A minibinder against a Paenibacillus coat protein

The starting design is a 64-residue minibinder that lays two helices across the strands and adjoining loops of a coat protein from Paenibacillus. Every structure and outcome here reflects how a prediction sees the interface, and none comes from an experiment.

Target: MMRKSSKVVKSSRKVRSSNSSGGTGTKGSVRSSYSRAVFSTGILRRNPGTNFALVDLVNLGYANALRMTVQVFDWSSGLPVALTLTPCNTTKCFVSLAPGTSNFIYADVSSVQYKYEVRISRSTANRNVILNVFGLSQEPLTPQTGNNVLQHALVRIR

Starting design: MKLDPNEYPELYHLMIGEVFKRLRKAFKERGLGDYQKVEEPIFQKIHDKVYKEAEKEFEERLKQ

The two are predicted to dock like this:
């Protein structure tokens, strides 16, 4: 049983003890400006025409990658069931988007019986982001009423 | 030539729709049920094969 010591690679910081770093003079605020938040569409009642959920992402910045985690949950049973995502082939998609570029993350929601939710986790320090969620039919590829959530309607839940 | 969603978003969206159709078919043919609810390693293996095949097919459309 291997305890993965290589994860030390990135964490010169323990969970809480990072408050006691010996470094001074550097603005501790630099590290605190990377607070992460989780945004949610809320519960979306699936329009029968909605075949996939699209997370549409744009990094409007000039220098820094935009890093986000995307998840989609089927809530139809009353419990959250994570759905697989494409193209990242997982239920928890990590996205790193270069400055000035866009990308798309999809979930097949055609078998969601009743309701689903899209969650995005990202740093709030970067304001140069466009992030919209669309519920799309497949043929024709058309946004479906009630399943589209523009950025300003996303709710911070953590 | 690569199918870049930033340059060919309409074709890319069509490809993704095809990927989902092929995933559903592949899981049905294998008796695995809903691909959204299977264990991740099984999904990843089939997904990557389906995705690469669809991507190659749609990239050929760019040459036409």
């Amino acid at each position: 049983m291997m305890r993965k010591s290589s994860k030390v690679v990135k964490s010169s910081r323990k969970v809480r003890s990072s408050n006691s770093s010996g470094g001074t003079g550097t603005k501790g605020s630099v590290r605190s400006s990377y607070s992460r938040a989780v945004f949610s569409t809320g519960i979306l009642r699936r329009n029968p025409g909605t075949n996939f959920a699209l997370v549409d992402l744009v990094n409007l910045g000039y220098a820094n990658a935009l890093r986000m985690t995307v998840q989609v949950f089927d809530w139809s049973s009353g419990l959250p069931v994570a759905l697989t995502l494409t193209p990242c082939n997982t239920t928890k998609c990590f996205v790193s988007l270069a400055p000035g570029t866009s990308n798309f993350i999809y979930a097949d929601v055609s078998s969601v019986q009743y309701k689903y939710e899209v969650r995005i986790s990202r740093s709030t320090a970067n304001r140069n982001v466009i992030l919209n969620v669309f519920g799309l039919s497949q043929e024709p590829l058309t946004p479906q009423t009630g399943n589209n959530v523009l950025q300003h309607a996303l709710v911070r839940i953590r | 030539m690569k199918l870049d969603p930033n340059e060919y978003p309409e074709l890319y969206h069509l490809m993704i729709g095809e990927v989902f159709k092929r995933l559903r078919k592949a899981f049905k043919e294998r008796g695995l049920g809903d691909y959204q609810k299977v264990e991740e390693p099984i999904f990843q293996k089939i997904h990557d094969k389906v995705y690469k095949e669809a991507e190659k097919e749609f990239e050929e459309r760019l040459k036409q």

On the binder's first helix, Tyr12, His13, Ile16 and Phe20 gather around target Tyr106, while Arg24 pairs with target Asp108. The second helix sets Phe43, His47 and Tyr51 along the target loop from Thr84 to Thr90. Residues numbered above 64 are always the target's. Each mutant is made from the parent, the best binder design so far.

H13R+E18K is strongly disfavored by the calculation. His13 nestles among Phe104, Tyr106 and Leu141 and hydrogen bonds to the tyrosine, whereas Glu18 only grazes Gln138. The mutant has no reliable placement, perhaps because a long, charged arginine suits that largely nonpolar niche poorly.

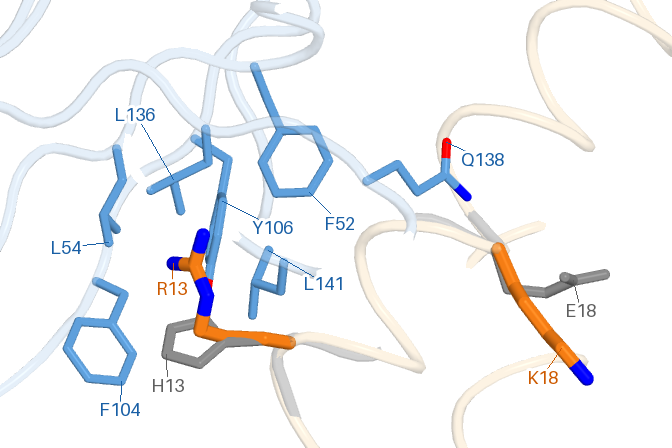
H13R+E18K is overlaid on the parent's pose near Phe104, Tyr106 and Gln138, with old side chains gray, new ones orange and target residues blue. The close-ups each come from a single predicted structure, whose polar contacts are dashed; a bond that most other predictions lack is treated as absent in the text.

The calculation heavily disfavors R24Q+F43M. Neutral glutamine cannot reproduce Arg24's salt bridge to Asp108 and may miss its hydrogen bond to Ser110, while methionine replaces a ring resting on Thr84 and Asn89. Either loss could explain why no clear pose emerges.

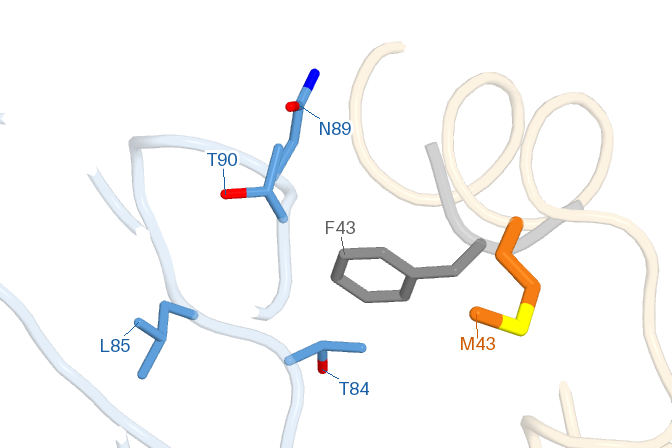
F43M is shown in the parent's pose beside Thr84 and Asn89.

N6E+H47E is also disfavored by a wide margin. Asn6 hydrogen bonds to Ser102, and His47 to Thr86 while lying against Pro87 and Asn89. Glutamate normally cannot donate a hydrogen bond, which may be why the docking becomes uncertain.

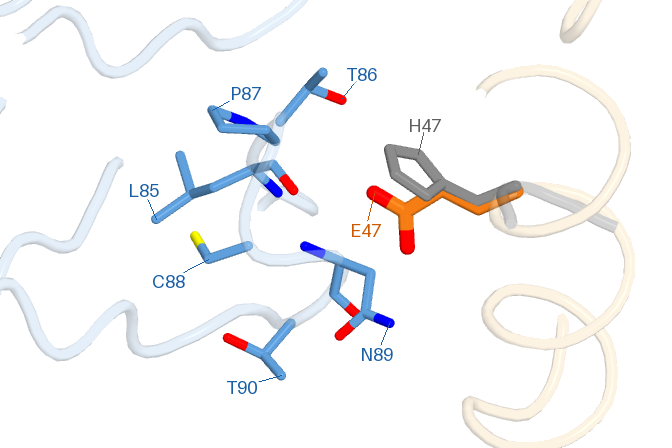
H47E is superimposed on the parent near Thr86, Pro87 and Asn89.

D34N+P41K+Y51F is favored and becomes the parent. Phe51 keeps the tyrosine's contact with Thr86 and Pro87, so the hydroxyl seems dispensable. Residue 34 still just brushes Ser111, and residue 41 makes no lasting contact. Elsewhere, Leu14 now meets Leu141 and Glu40 hydrogen bonds to Thr90. Removing a proline may steady the second helix, though the mutations cannot be judged separately.

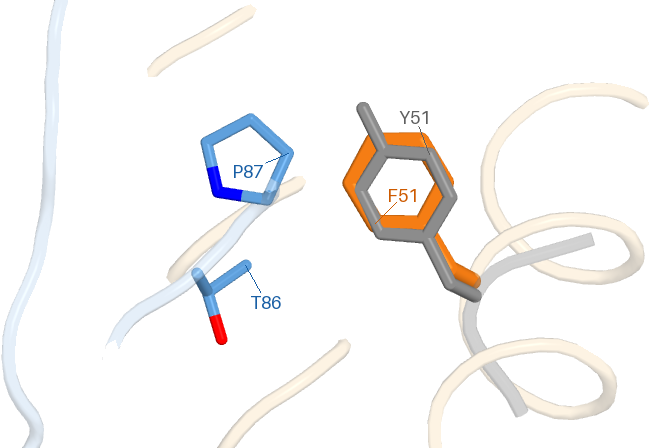
Y51F appears beside Thr86 and Pro87.

The calculation favors I42L+A54T, and both mutations are carried forward. These second-helix positions have no persistent target contact before or after, and Glu40 actually loses its packing against Thr90. The contacts do not explain the gain.

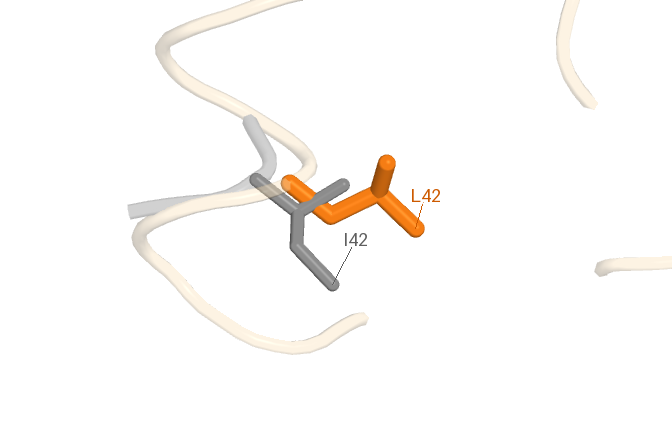
I42L is shown with no target residue near enough to draw.

H13I+R24Y+F43H is strongly disfavored, and the binder docks differently. Residue 13 leaves the Tyr106 patch for Phe134 and Pro143, residue 24 trades Asp108 and Ser110 for Leu141, and residue 43 moves from Thr84 and Asn89 to Pro87 and Asn103. Together, the original side chains probably help fix the binder's orientation.

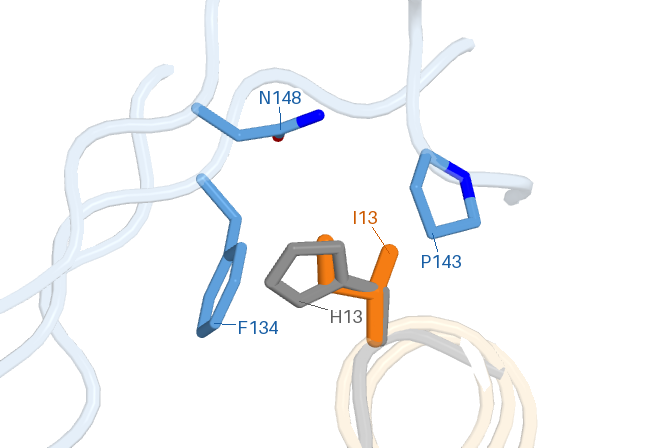
H13I is drawn near Phe134, Pro143 and Asn148, with the parent laid onto the new pose.

I16Q+E40D+H47F comes out heavily disfavored, with no dependable pose. Glu40 hardly reaches Thr90, so the other changes are likelier causes: glutamine puts a polar group where Ile16 leans on Tyr106, and phenylalanine cannot supply His47's hydrogen bond to Thr86.

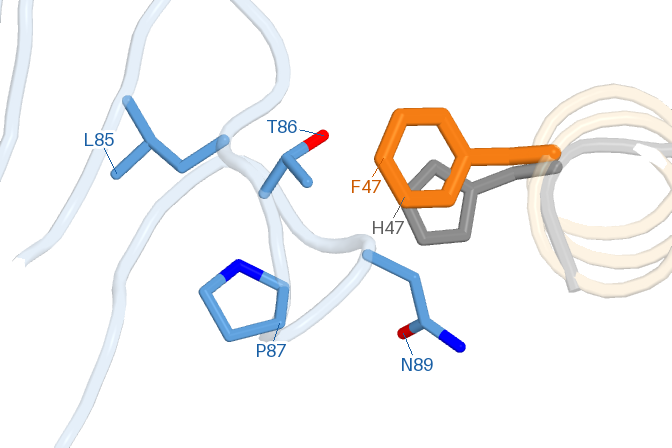
H47F is overlaid on the parent beside Thr86, Pro87 and Asn89.

The calculation sharply disfavors L14I+N34G. Leu14 rests on Leu141 and Asn34 merely skims Ser111, modest contacts that hardly account for the loss of a defined pose. A beta-branched residue in the helix or a flexible glycine in the loop might unsettle the binder itself.

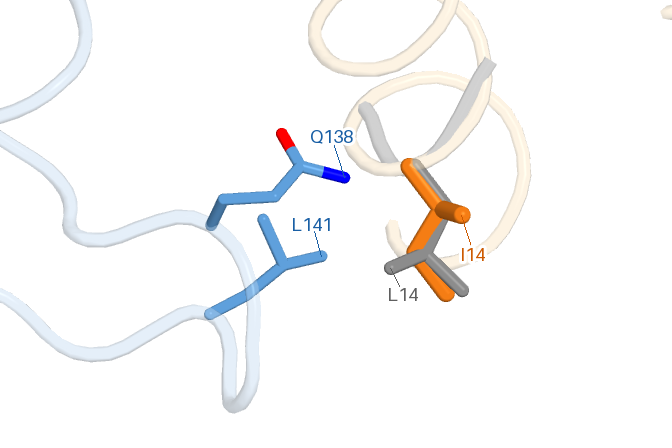
L14I is shown in the parent's pose near Gln138 and Leu141.

L14E+H47F is strongly disfavored and cannot be placed reliably. It brings a charge to the nonpolar contact with Leu141 and again removes the histidine's bond to Thr86. Both could contribute.

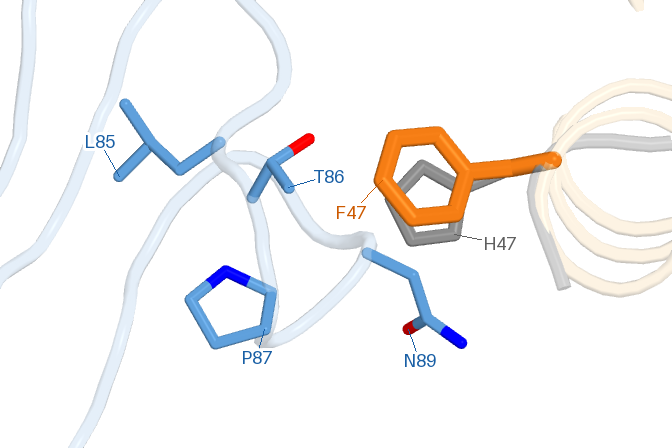
H47F is superimposed on the parent alongside Leu85, Thr86, Pro87 and Asn89.

N6F+F20K is disfavored by a large margin. Phe20 sits centrally, against the target's Phe52, Thr86, Tyr106, Ala107 and Asp108, where lysine is probably a poor substitute for a broad hydrophobic ring. The Asn6 amide that bonds to Ser102 goes too, and no convincing pose remains.

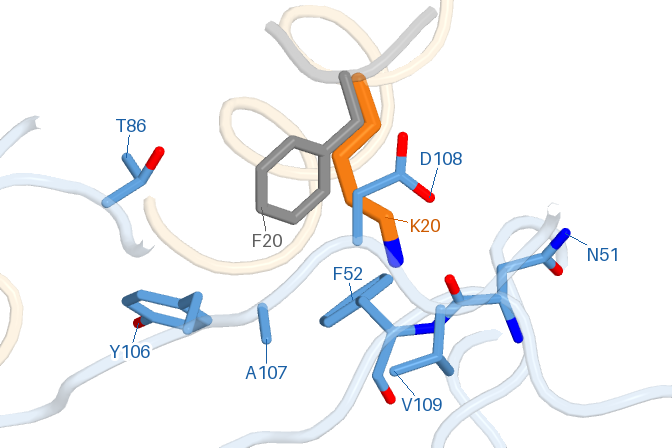
F20K is overlaid on the parent among target Phe52, Thr86, Tyr106 and Asp108.

The calculation strongly disfavors I16K+F20Y, leaving the pose unresolved. Lysine introduces charge where Ile16 touches Tyr106, and tyrosine adds a hydroxyl within Phe20's close surroundings. This patch seems to prefer nonpolar partners, although either mutation could be responsible.

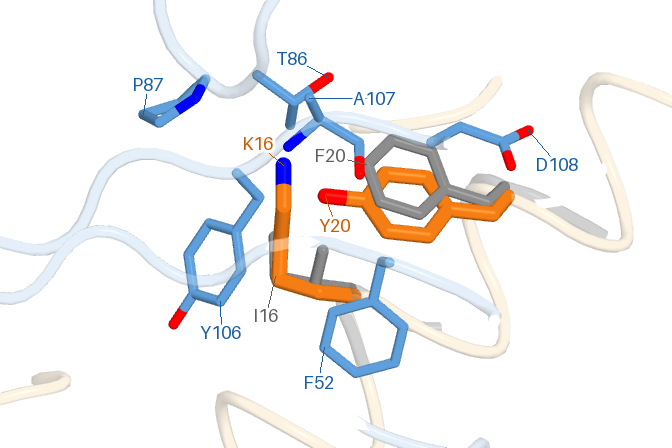
I16K+F20Y is shown in the parent's pose near target Phe52, Thr86 and Tyr106.

L14F+I16V is favored, giving a new parent. Residue 14 shifts from Leu141 to Gln138, where it packs and makes a backbone hydrogen bond, while the smaller valine still reaches Tyr106. Glu10 now lies against Leu141, and hydrogen bonds appear from Glu18 to Gln138 and from Gln44 to Asn89. The pair may let both helices settle more snugly.

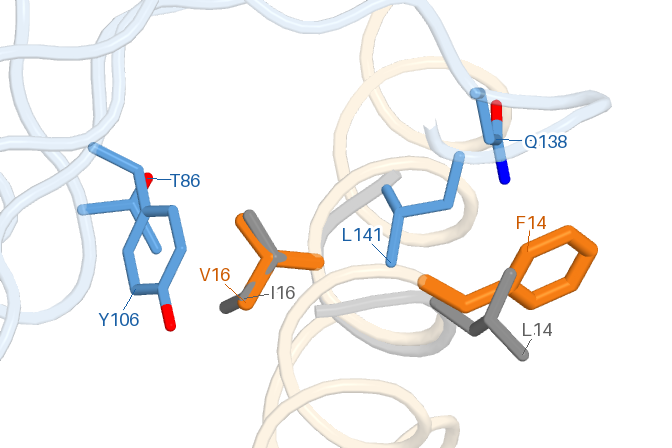
L14F+I16V appears with Thr86, Tyr106, Gln138 and Leu141.

F14E+H47F is heavily disfavored. It removes the ring lying against Gln138 along with the histidine that bonds to Thr86. Weakening a contact on each helix plausibly explains the uncertain docking.

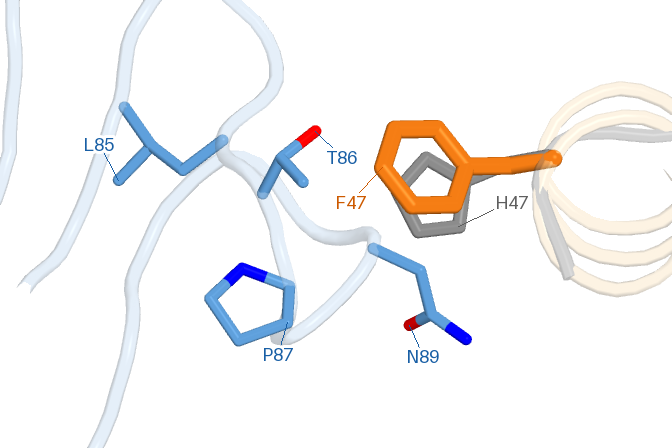
H47F is laid onto the parent's pose next to Thr86, Pro87 and Asn89.

The calculation disfavors E10F+K21Y by a wide margin and finds no trustworthy pose. Glu10 touches Leu141, while Lys21 only grazes Gln138 and Glu139. These contacts explain little, but bulky aromatics may suit this edge of the first helix less well than flexible, charged side chains.

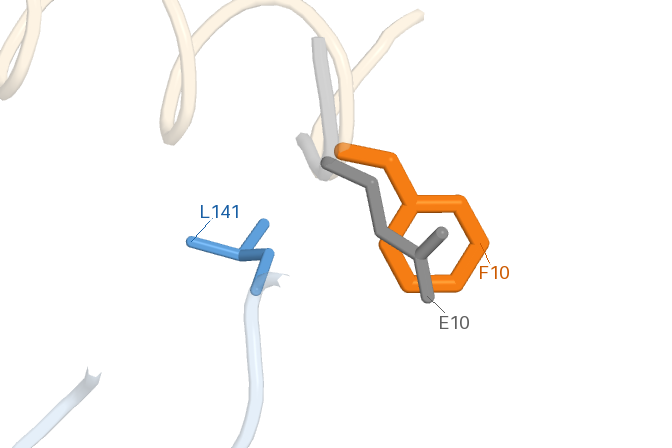
E10F is overlaid on the parent beside Leu141.

E39P+I46V is favored by the calculation and is kept. Neither position holds a steady target contact before or after. Asp48 gains packing against Asn89, while Gln36 loses its hydrogen bond to the Asp108 backbone. Proline may stiffen the loop leading into the second helix, but its effect cannot be separated from the valine's.

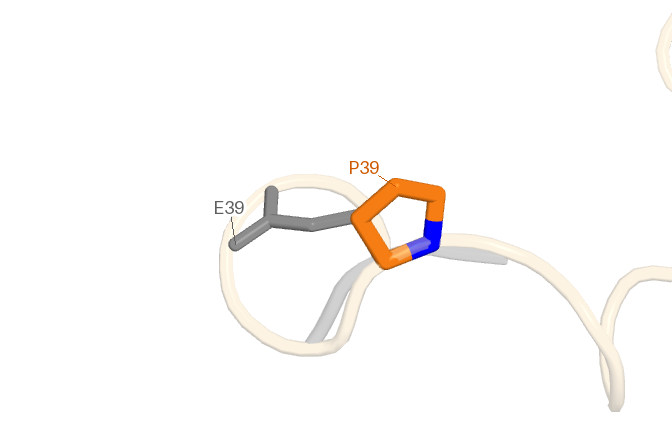
E39P is shown without target residues, as none is close enough.

Q36G+D48N is strongly disfavored and lacks a clear pose. In the parent, Gln36 lies on Leu83 and hydrogen bonds to Thr84, and Asp48 bonds to Asn89. Asparagine could still hydrogen bond, so glycine looks the more disruptive change, though the lost charge may matter too.

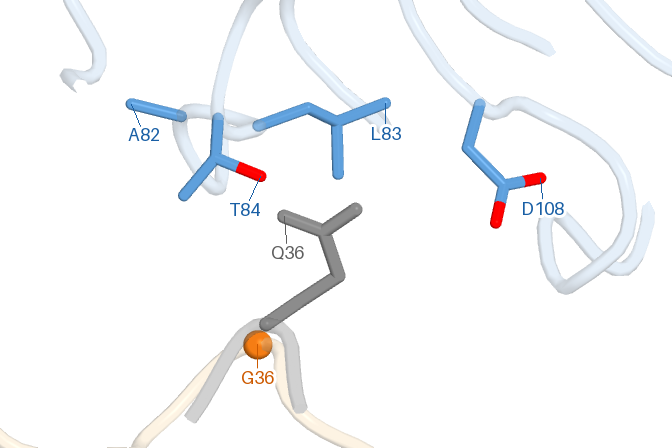
Q36G is superimposed on the parent near Leu83, Thr84 and Asp108.

The calculation heavily disfavors F43T+Q44Y+H47D. All the original residues touch Asn89, with Phe43 also against Thr84, Gln44 hydrogen bonding to Asn89 and His47 to Thr86. The pose becomes uncertain, probably because so much of the surface facing this loop changes at once.

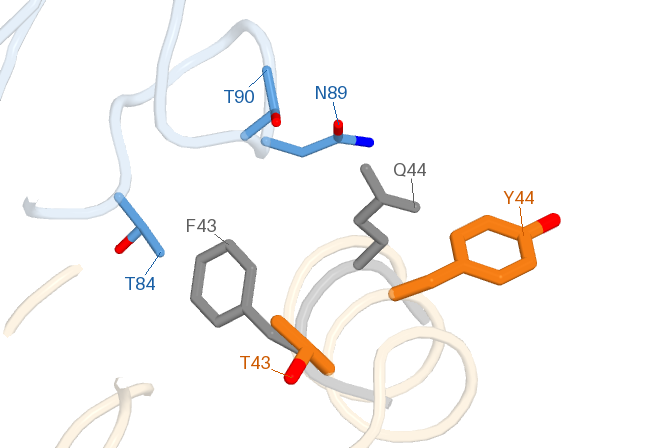
F43T+Q44Y is shown in the parent's pose with Thr84, Asn89 and Thr90.

F14L+H47Y is sharply disfavored, with no reliable placement. It removes the ring against Gln138 and Glu139, but earlier parents tolerate leucine here. Suspicion therefore falls on tyrosine, which may be too long to reproduce His47's bond to Thr86.

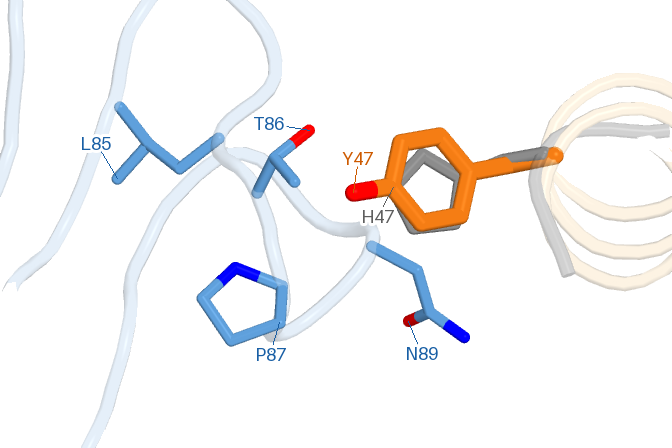
H47Y is overlaid on the parent near Thr86, Pro87 and Asn89.

The best design overall carries L14F+I16V+D34N+E39P+P41K+I42L+I46V+Y51F+A54T. The calculation strongly favors it over the start and predicts its interface with confidence.

Final design: MKLDPNEYPELYHFMVGEVFKRLRKAFKERGLGNYQKVPEKLFQKVHDKVFKETEKEFEERLKQ

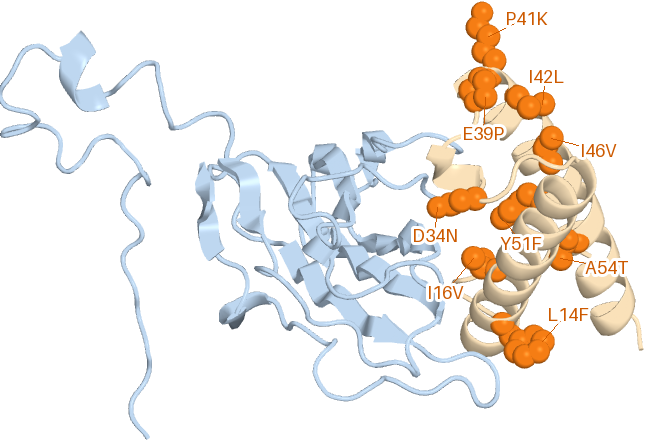
The final complex has the target in pale blue and the binder in pale orange, with side chains that differ from the start as orange spheres.

The predictions favor a binder that covers the target's Tyr106 patch with Tyr12, His13, a compact hydrophobic residue at 16 and Phe20. Around this center, they favor Arg24 paired with Asp108, Asn6 bonded to Ser102, and Phe14 and Glu18 against Gln138, with Lys21 forming a salt bridge to Glu139. Along the target loop, the preferred set is phenylalanine at 43 and 51 with hydrogen bonding from Gln36, Gln44, His47 and Asp48. Every mutant that replaces His47 is strongly disfavored, although none changes it alone.

The predictions argue against charge or added polarity at 16 and 20, replacing His13, His47 or Arg24, and glycine in the connecting loop, all inferred from combined mutations. What they favor is keeping the polar anchors while adjusting hydrophobic side chains and positions away from the interface.